# Mutating a minibinder against a Parachlamydiales tetraphosphatase

The target was bis(5'-nucleosyl)-tetraphosphatase [asymmetrical] from Parachlamydiales.

Target sequence: MKLETSFGVIPLRKHSGVWEVLLVQHLGGNHWGFPKGKAEDMETSRETASRELLEETGLTIKRYLTDAEIKEHYDFIKGGEEIKKSVTYFIAEVQGKAVFQKEELFNLKWVPLFEAEAHLTFPEARNVCLQAISLFDSFDLTVN

Starting binder sequence: MRLSRRERRRAIPRFTRGALGFLLRALDAGDEEALRKRRSIVFRQFVRDFGDRDLARRVIDYLEAQVERRREARR

This is the structural model for those sequences.
């Protein structure tokens, strides 16, 4: 049993009056999820999440929308070894033009937030998405 | 930044289509508690995004009618 920990971003934008989330499709699988990766050196969890967002998608954090964190856990087999995976996500409004990095992702897409769960492959990611939607009440309307 | 009237006319149908799917997925899962919670989320988010409680109520009424139509069709 190995333990893996990753940190990621649920990347939101308001486009044409509707909140959208960026979904990514990582290389090595045909599944859609959120950008994430492992910490390097002495990174904090937020430093890891923002770096992975930038490396995978070209996007940067405009602002974090809440102090809340969302965690997912799942197990998988790799090379005959059981891996217990934990991911912590931060919810952020992002900026820039999303361009997938061919070395990291197979594809990416923006979808309306209320539709995102239908595009996510795994139940754990769908649950992360639903938790993010439930936190919508904490988004600050005064910034508009 | 508040939306112009033209922007609102384009944004509200997009919001409503997404919201309908969001509600129908809870209905299709047979989860009436989630359906009730999601209706509340949709109402509050509409008001936050568009600033119009009367219109939000009309949109919710429309969505509830579509949910009920789907429920009847599944019997």
């Amino acid at each position: 049993m190995k333990l893996e920990t990753s940190f990621g971003v649920i990347p939101l934008r308001k486009h044409s009056g509707v909140w959208e989330v960026l979904l990514v499709q990582h290389l090595g699988g045909n599944h859609w999820g959120f950008p994430k990766g492992k910490a390097e050196d002495m990174e904090t969890s937020r430093e890891t999440a923002s770096r992975e967002l930038l490396e995978e998608t070209g996007l940067t954090i405009k602002r974090y929308l809440t102090d809340a964190e969302i965690k997912e856990h799942y197990d998988f087999i790799k090379g005959g070894e059981e891996i217990k995976k934990s991911v912590t996500y931060f919810i952020a409004e992002v900026q820039g033009k999303a361009v997938f990095q061919k070395e990291e992702l197979f594809n990416l897409k923006w979808v309306p937030l209320f539709e995102a769960e239908a595009h996510l492959t795994f139940p754990e990611a769908r649950n992360v998405c639903l938790q993010a939607i439930s936190l919508f009440d904490s988004f600050d309307l005064t910034v508009n | 930044m508040r939306l112009s009237r033209r922007e609102r006319r384009r944004a509200i149908p997009r919001f409503t289509r997404g919201a309908l799917g969001f509600l129908l997925r809870a209905l299709d899962a047979g989860d009436e508690e989630a359906l009730r919670k999601r209706r509340s989320i949709v109402f509050r988010q509409f008001v936050r995004d568009f600033g119009d409680r009367d219109l939000a109520r009309r949109v919710i009424d429309y969505l509830e009618a579509q949910v009920e139509r789907r429920r009847e069709a599944r019997r």

All structures and binding outcomes described here were predicted by computation, and none was measured.

## Candidate 1: R44F

When R44F was introduced, the predicted complex was much weaker. R44, in the binder's second helix, had formed a salt bridge with target D137, which the uncharged phenylalanine only grazed. Binder R48 also lost its salt bridge to D137, and binder I41 lost its packing against target F114. This acidic part of the target apparently suited a positive partner better than an aromatic ring, and the starting design remained the parent sequence.

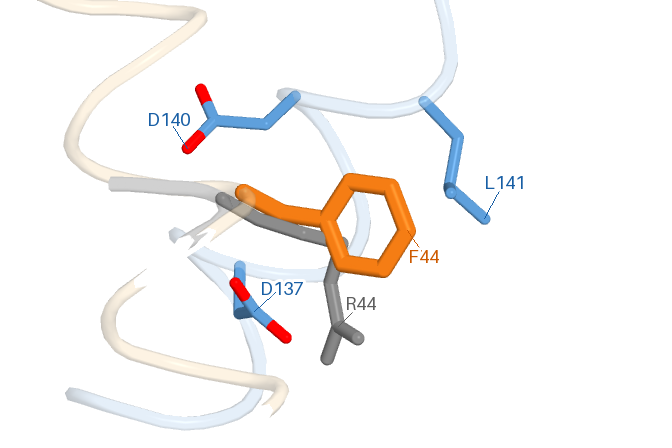
R44F is shown with the old side chain in gray, the new one in orange, and target D137, D140 and L141 in blue. The close-ups each come from a single predicted structure, whose polar contacts are dashed; the text counts only contacts that most of the models share.

## Candidate 2: F22L

Introducing F22L was predicted to lower binding sharply. F22, in the binder's first helix, had rested against target F114 and I133. The leucine variant could not be placed reliably on the target, so its contacts were unknown. Leucine is hydrophobic but smaller, and it may have covered this patch less well than a broad aromatic ring. F22 was retained.

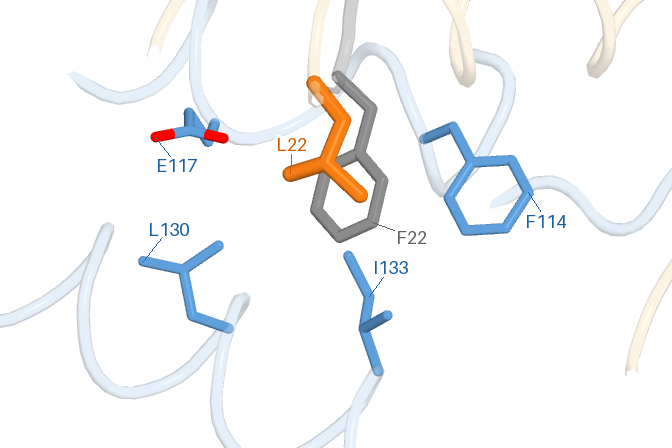
F22L is overlaid on the parent's pose beside target F114, E117, L130 and I133.

## Candidate 3: G18A

Following G18A, predicted binding was enhanced. G18, in the binder's first helix, had made only marginal contact with target F114 and E115, whereas alanine packed against target P112 and E115. The added methyl group probably filled a small gap, and alanine's greater helix propensity may also have steadied the backbone. G18A was carried into the parent sequence.

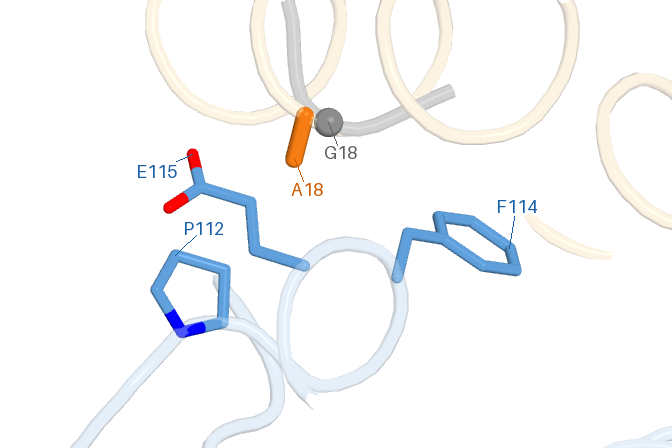
G18A is shown with target P112, F114 and E115.

## Candidate 4: V42Q

V42Q in the binder greatly weakened modelled binding. From the second helix, valine had contacted the ring of target F114, but with glutamine no dependable binding arrangement emerged. A longer, polar side chain was probably a poor match here, since burying an amide without hydrogen-bond partners is costly. The parent sequence kept V42.

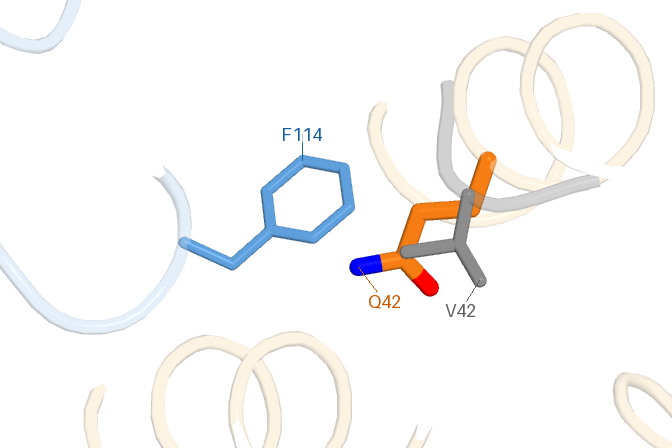
V42Q is superimposed on the parent's pose next to target F114.

## Candidate 5: R38L

With R38L, the computed complex was far weaker. R38, in the binder's second helix, had formed a salt bridge with target E117. Leucine has neither the charge nor the reach for that pairing, which plausibly accounted for the loss, although the variant's position on the target was uncertain. The mutation was discarded.

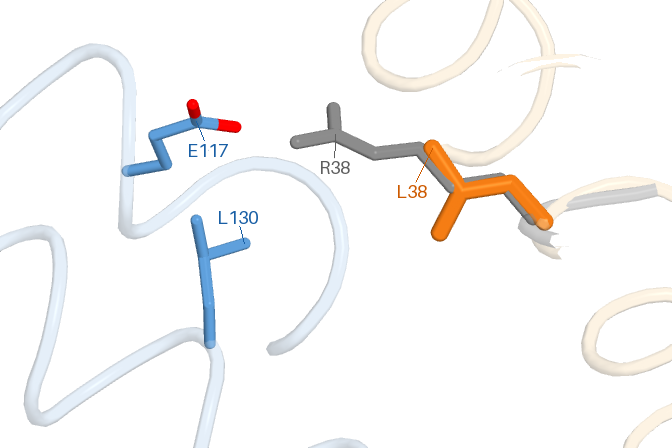
R38L is laid onto the parent's pose near target E117 and L130.

## Candidate 6: I41H

Introducing I41H lowered predicted binding substantially. Isoleucine, in the binder's second helix, had packed against target F114, I133 and D137. Histidine kept I133 and reached target S134, but gave up F114 and D137.

New contacts appeared elsewhere: binder R25 packed against target E117, binder R44 packed against target D137, and binder D49 hydrogen-bonded to target W19. These did not compensate, suggesting that an aliphatic side chain beside F114 mattered more. I41 stayed.

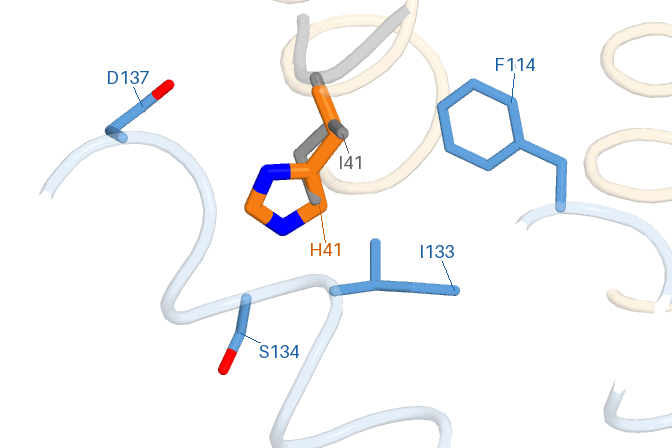
I41H is shown among target F114, I133, S134 and D137.

## Candidate 7: R38M

Following R38M, predicted binding was greatly reduced, and the binder again lacked a reliable placement. Methionine is longer and more flexible than leucine, but equally unable to form a salt bridge with target E117. Together, the two replacements pointed to positive charge as the likely requirement at binder position 38, where arginine was retained.

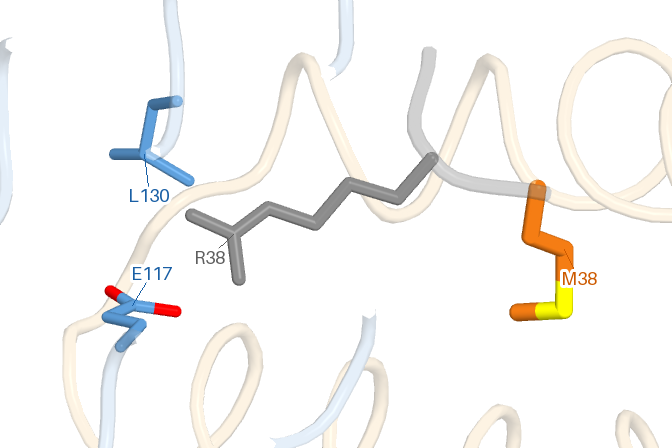
R38M is overlaid on the parent's pose with target E117 and L130.

## Candidate 8: D49Q

D49Q in the binder's second helix weakened predicted binding. Aspartate had formed a salt bridge with target K14, whereas glutamine merely brushed target K14, G17, V18 and W19. Binder A19 and R25 gained packing against target F114 and E117, respectively, while binder I41 lost contact with target D137. The missing charge pair seemed the likeliest cause, and the mutation was not kept.

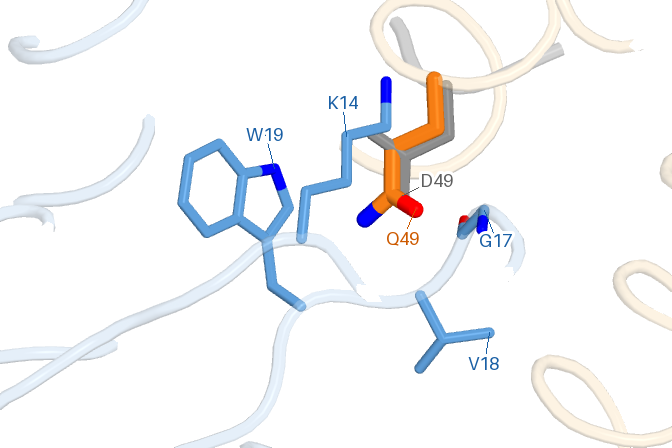
D49Q is shown beside target K14, G17, V18 and W19.

## Candidate 9: D49N

When D49N was introduced, the modelled complex was also weaker. The salt bridge gave way to glancing contacts with target K14, G17 and W19. Because asparagine is nearly the size of aspartate but neutral, this comparison strengthened the inference that the negative charge mattered. D49 remained in the parent sequence.

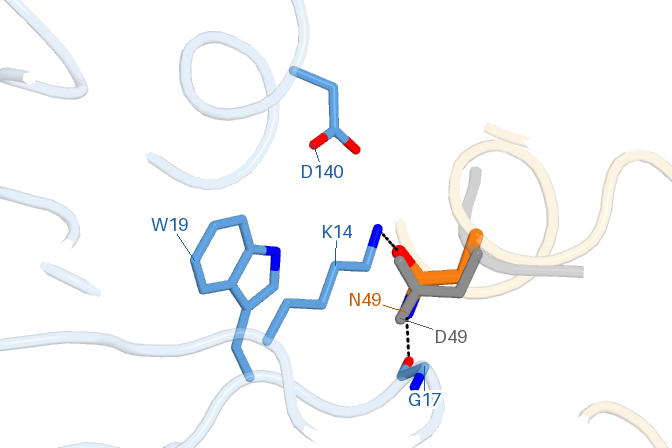
D49N is shown with target K14, G17, W19 and D140.

## Candidate 10: A11Q

Introducing A11Q was predicted to lower binding markedly. A11, in the binder's first helix, had sat against G17 in a target loop, and glutamine contacted both S16 and G17 of that loop. Binder L3 lost contact with G17, while at target D137, packing by binder I41 was lost and packing by binder R44 appeared. The larger side chain may have crowded the loop and shifted the binder. The parent sequence was unchanged.

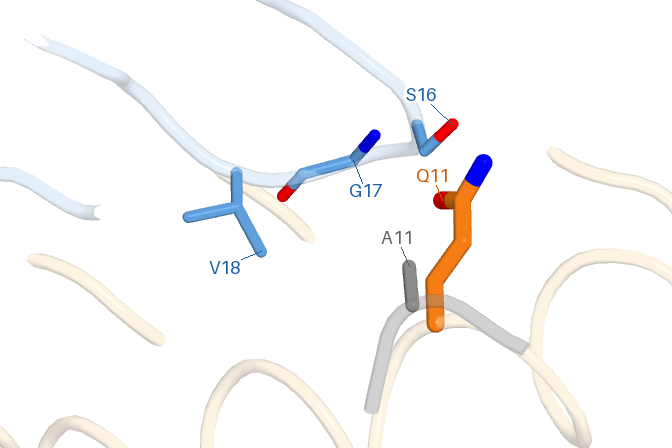
A11Q is shown next to target S16, G17 and V18.

## Candidate 11: R48I

Following R48I, computed binding was much reduced. R48, in the binder's second helix, had packed against target D137 and hydrogen-bonded to the backbone of target D137 and F139. Isoleucine preserved only the packing, as its side chain cannot donate hydrogen bonds. Binder A18 and I41 also lost contact with target P112 and D137, respectively. Arginine's long reach and polar tip probably anchored this part of the interface, and it was retained.

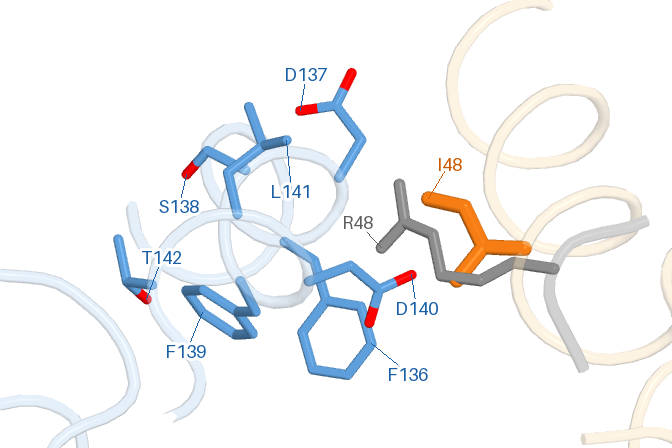
R48I is shown with the target stretch from F136 to T142.

## Candidate 12: A11G

A11G in the binder strengthened predicted binding. Alanine's packing against target G17 was replaced by faint contact with target S16 and V18. Binder L3 lost contact with G17, and binder D49 gained a hydrogen bond to target W19.

Glycine, alanine and glutamine thus fared progressively worse with size, suggesting that the target loop needed room. The new hydrogen bond may have helped, although it had also appeared with I41H. A11G joined G18A in the parent sequence.

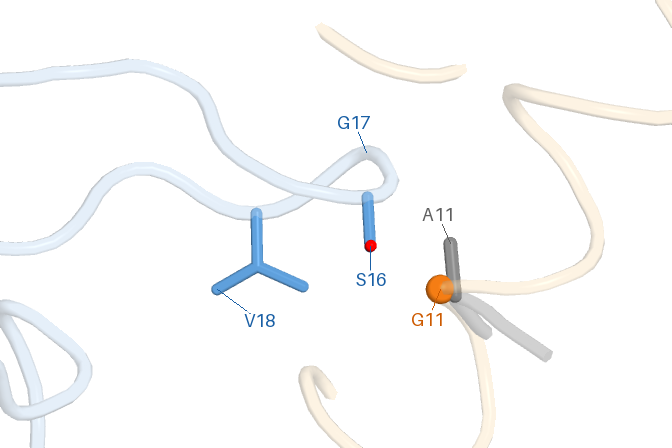
A11G is shown beside target S16, G17 and V18.

## Candidate 13: Q66A

With Q66A, the predicted complex was far weaker. Neither residue at this position in the binder's third helix made steady contact with the target, yet binder A18 lost its packing against target P112, as did binder I41 against target D137. The contacts did not explain how the effect reached the interface. Q66 was kept.

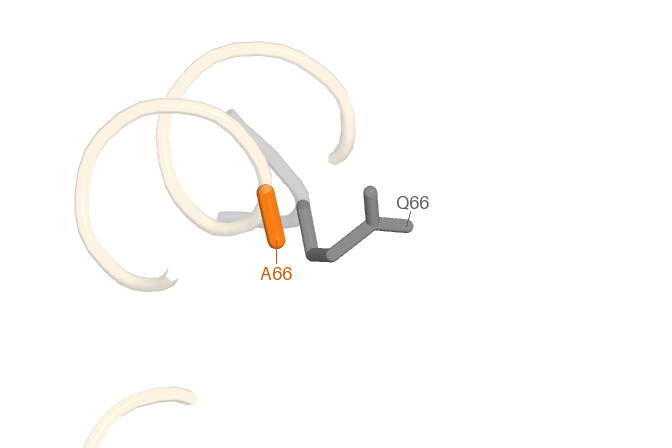
Q66A is shown with no target residue near enough to draw.

## Candidate 14: K37R

Introducing K37R left predicted binding essentially intact. Both residues are positively charged, and neither engaged the target consistently from this site in the binder's second helix. Binder R48 exchanged its hydrogen bonds to the backbone of target F136 and F139 for a salt bridge with target D137, and binder R14 lost contact with target V18. These changes may have offset one another, and the mutation was not adopted.

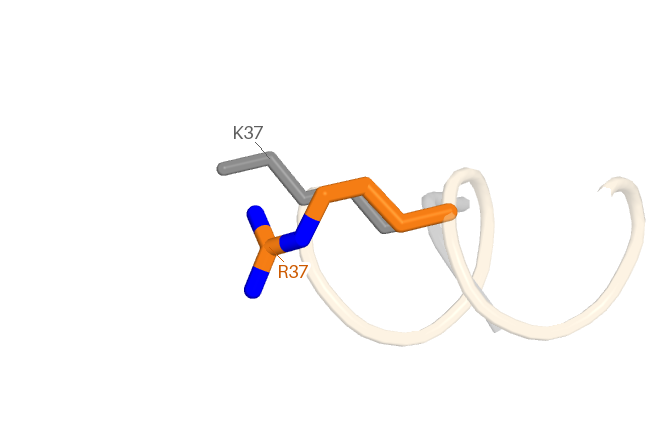
K37R is shown without target residues, none being close enough.

## Candidate 15: I60M

Following I60M, modelled binding was about the same. One hydrophobic residue replaced another in the binder's third helix, and neither maintained contact with the target. Binder R14 again lost its packing against target V18, suggesting that this contact was dispensable. The parent sequence kept I60.

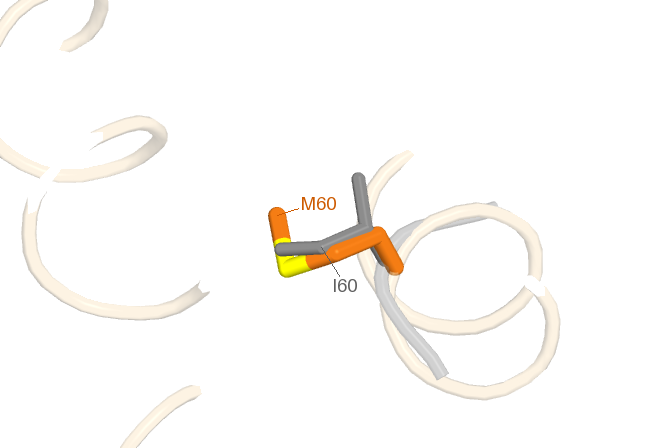
I60M is shown with no target residue in drawing range.

## Candidate 16: A18N

A18N in the binder severely weakened predicted binding. Alanine had fitted against target P112 and E115, but the asparagine variant yielded no trustworthy pose. Asparagine is larger, more polar and less favorable in a helix. Considered alongside the original glycine, it suggested that this site suited a small, helix-forming side chain. A18 was retained.

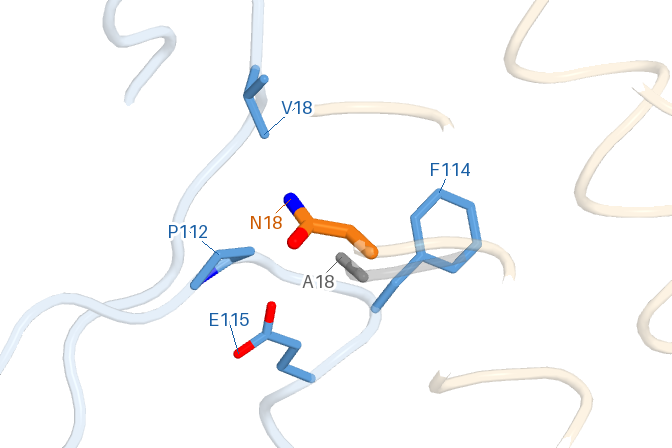
A18N is superimposed on the parent's pose with target V18, P112, F114 and E115.

## The final design and the target's preferences

The best design combined A11G/G18A. It had a confidently modelled interface and was predicted to bind far better than the starting design.

Final binder sequence: MRLSRRERRRGIPRFTRAALGFLLRALDAGDEEALRKRRSIVFRQFVRDFGDRDLARRVIDYLEAQVERRREARR

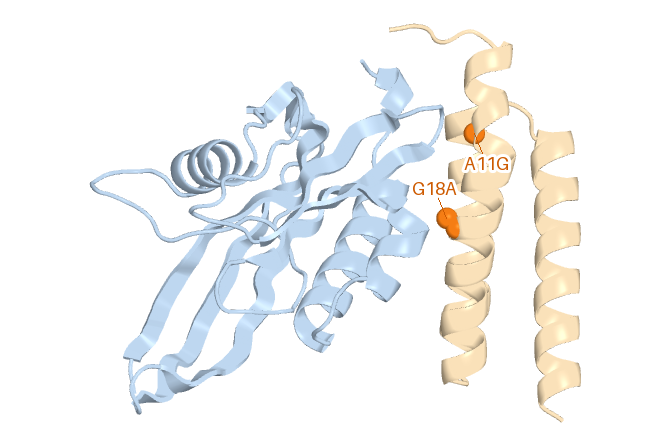
The final complex shows the target in pale blue and the binder in pale orange, with A11G/G18A marked as orange spheres.

The predictions favored a hydrophobic center around target F114, contacted by binder F15, F22, I41 and V42, with Q45 alongside. An aromatic ring was preferred at binder position 22 and branched aliphatic side chains at 41 and 42. Two other binder sites favored small residues: alanine at 18, against target P112 and E115, and glycine at 11, beside the target loop.

Around this center, the predictions favored complementary charges and hydrogen bonds. Binder R38 paired with target E117, binder R44 with target D137, and binder D49 with target K14, while binder R48 bonded to the target backbone at F136, D137 and F139. Binder R14 and R25 formed salt bridges with target E20 and E117, respectively, although these binder positions, like F15 and Q45, were never varied.

The changes to avoid, according to the predictions, were neutralizing binder positions 38, 44, 48 or 49, shrinking F22, placing polar residues at 41 or 42, and adding bulk at 11 or beyond alanine at 18. Binder Q66 was also worth preserving, despite having no steady contact with the target.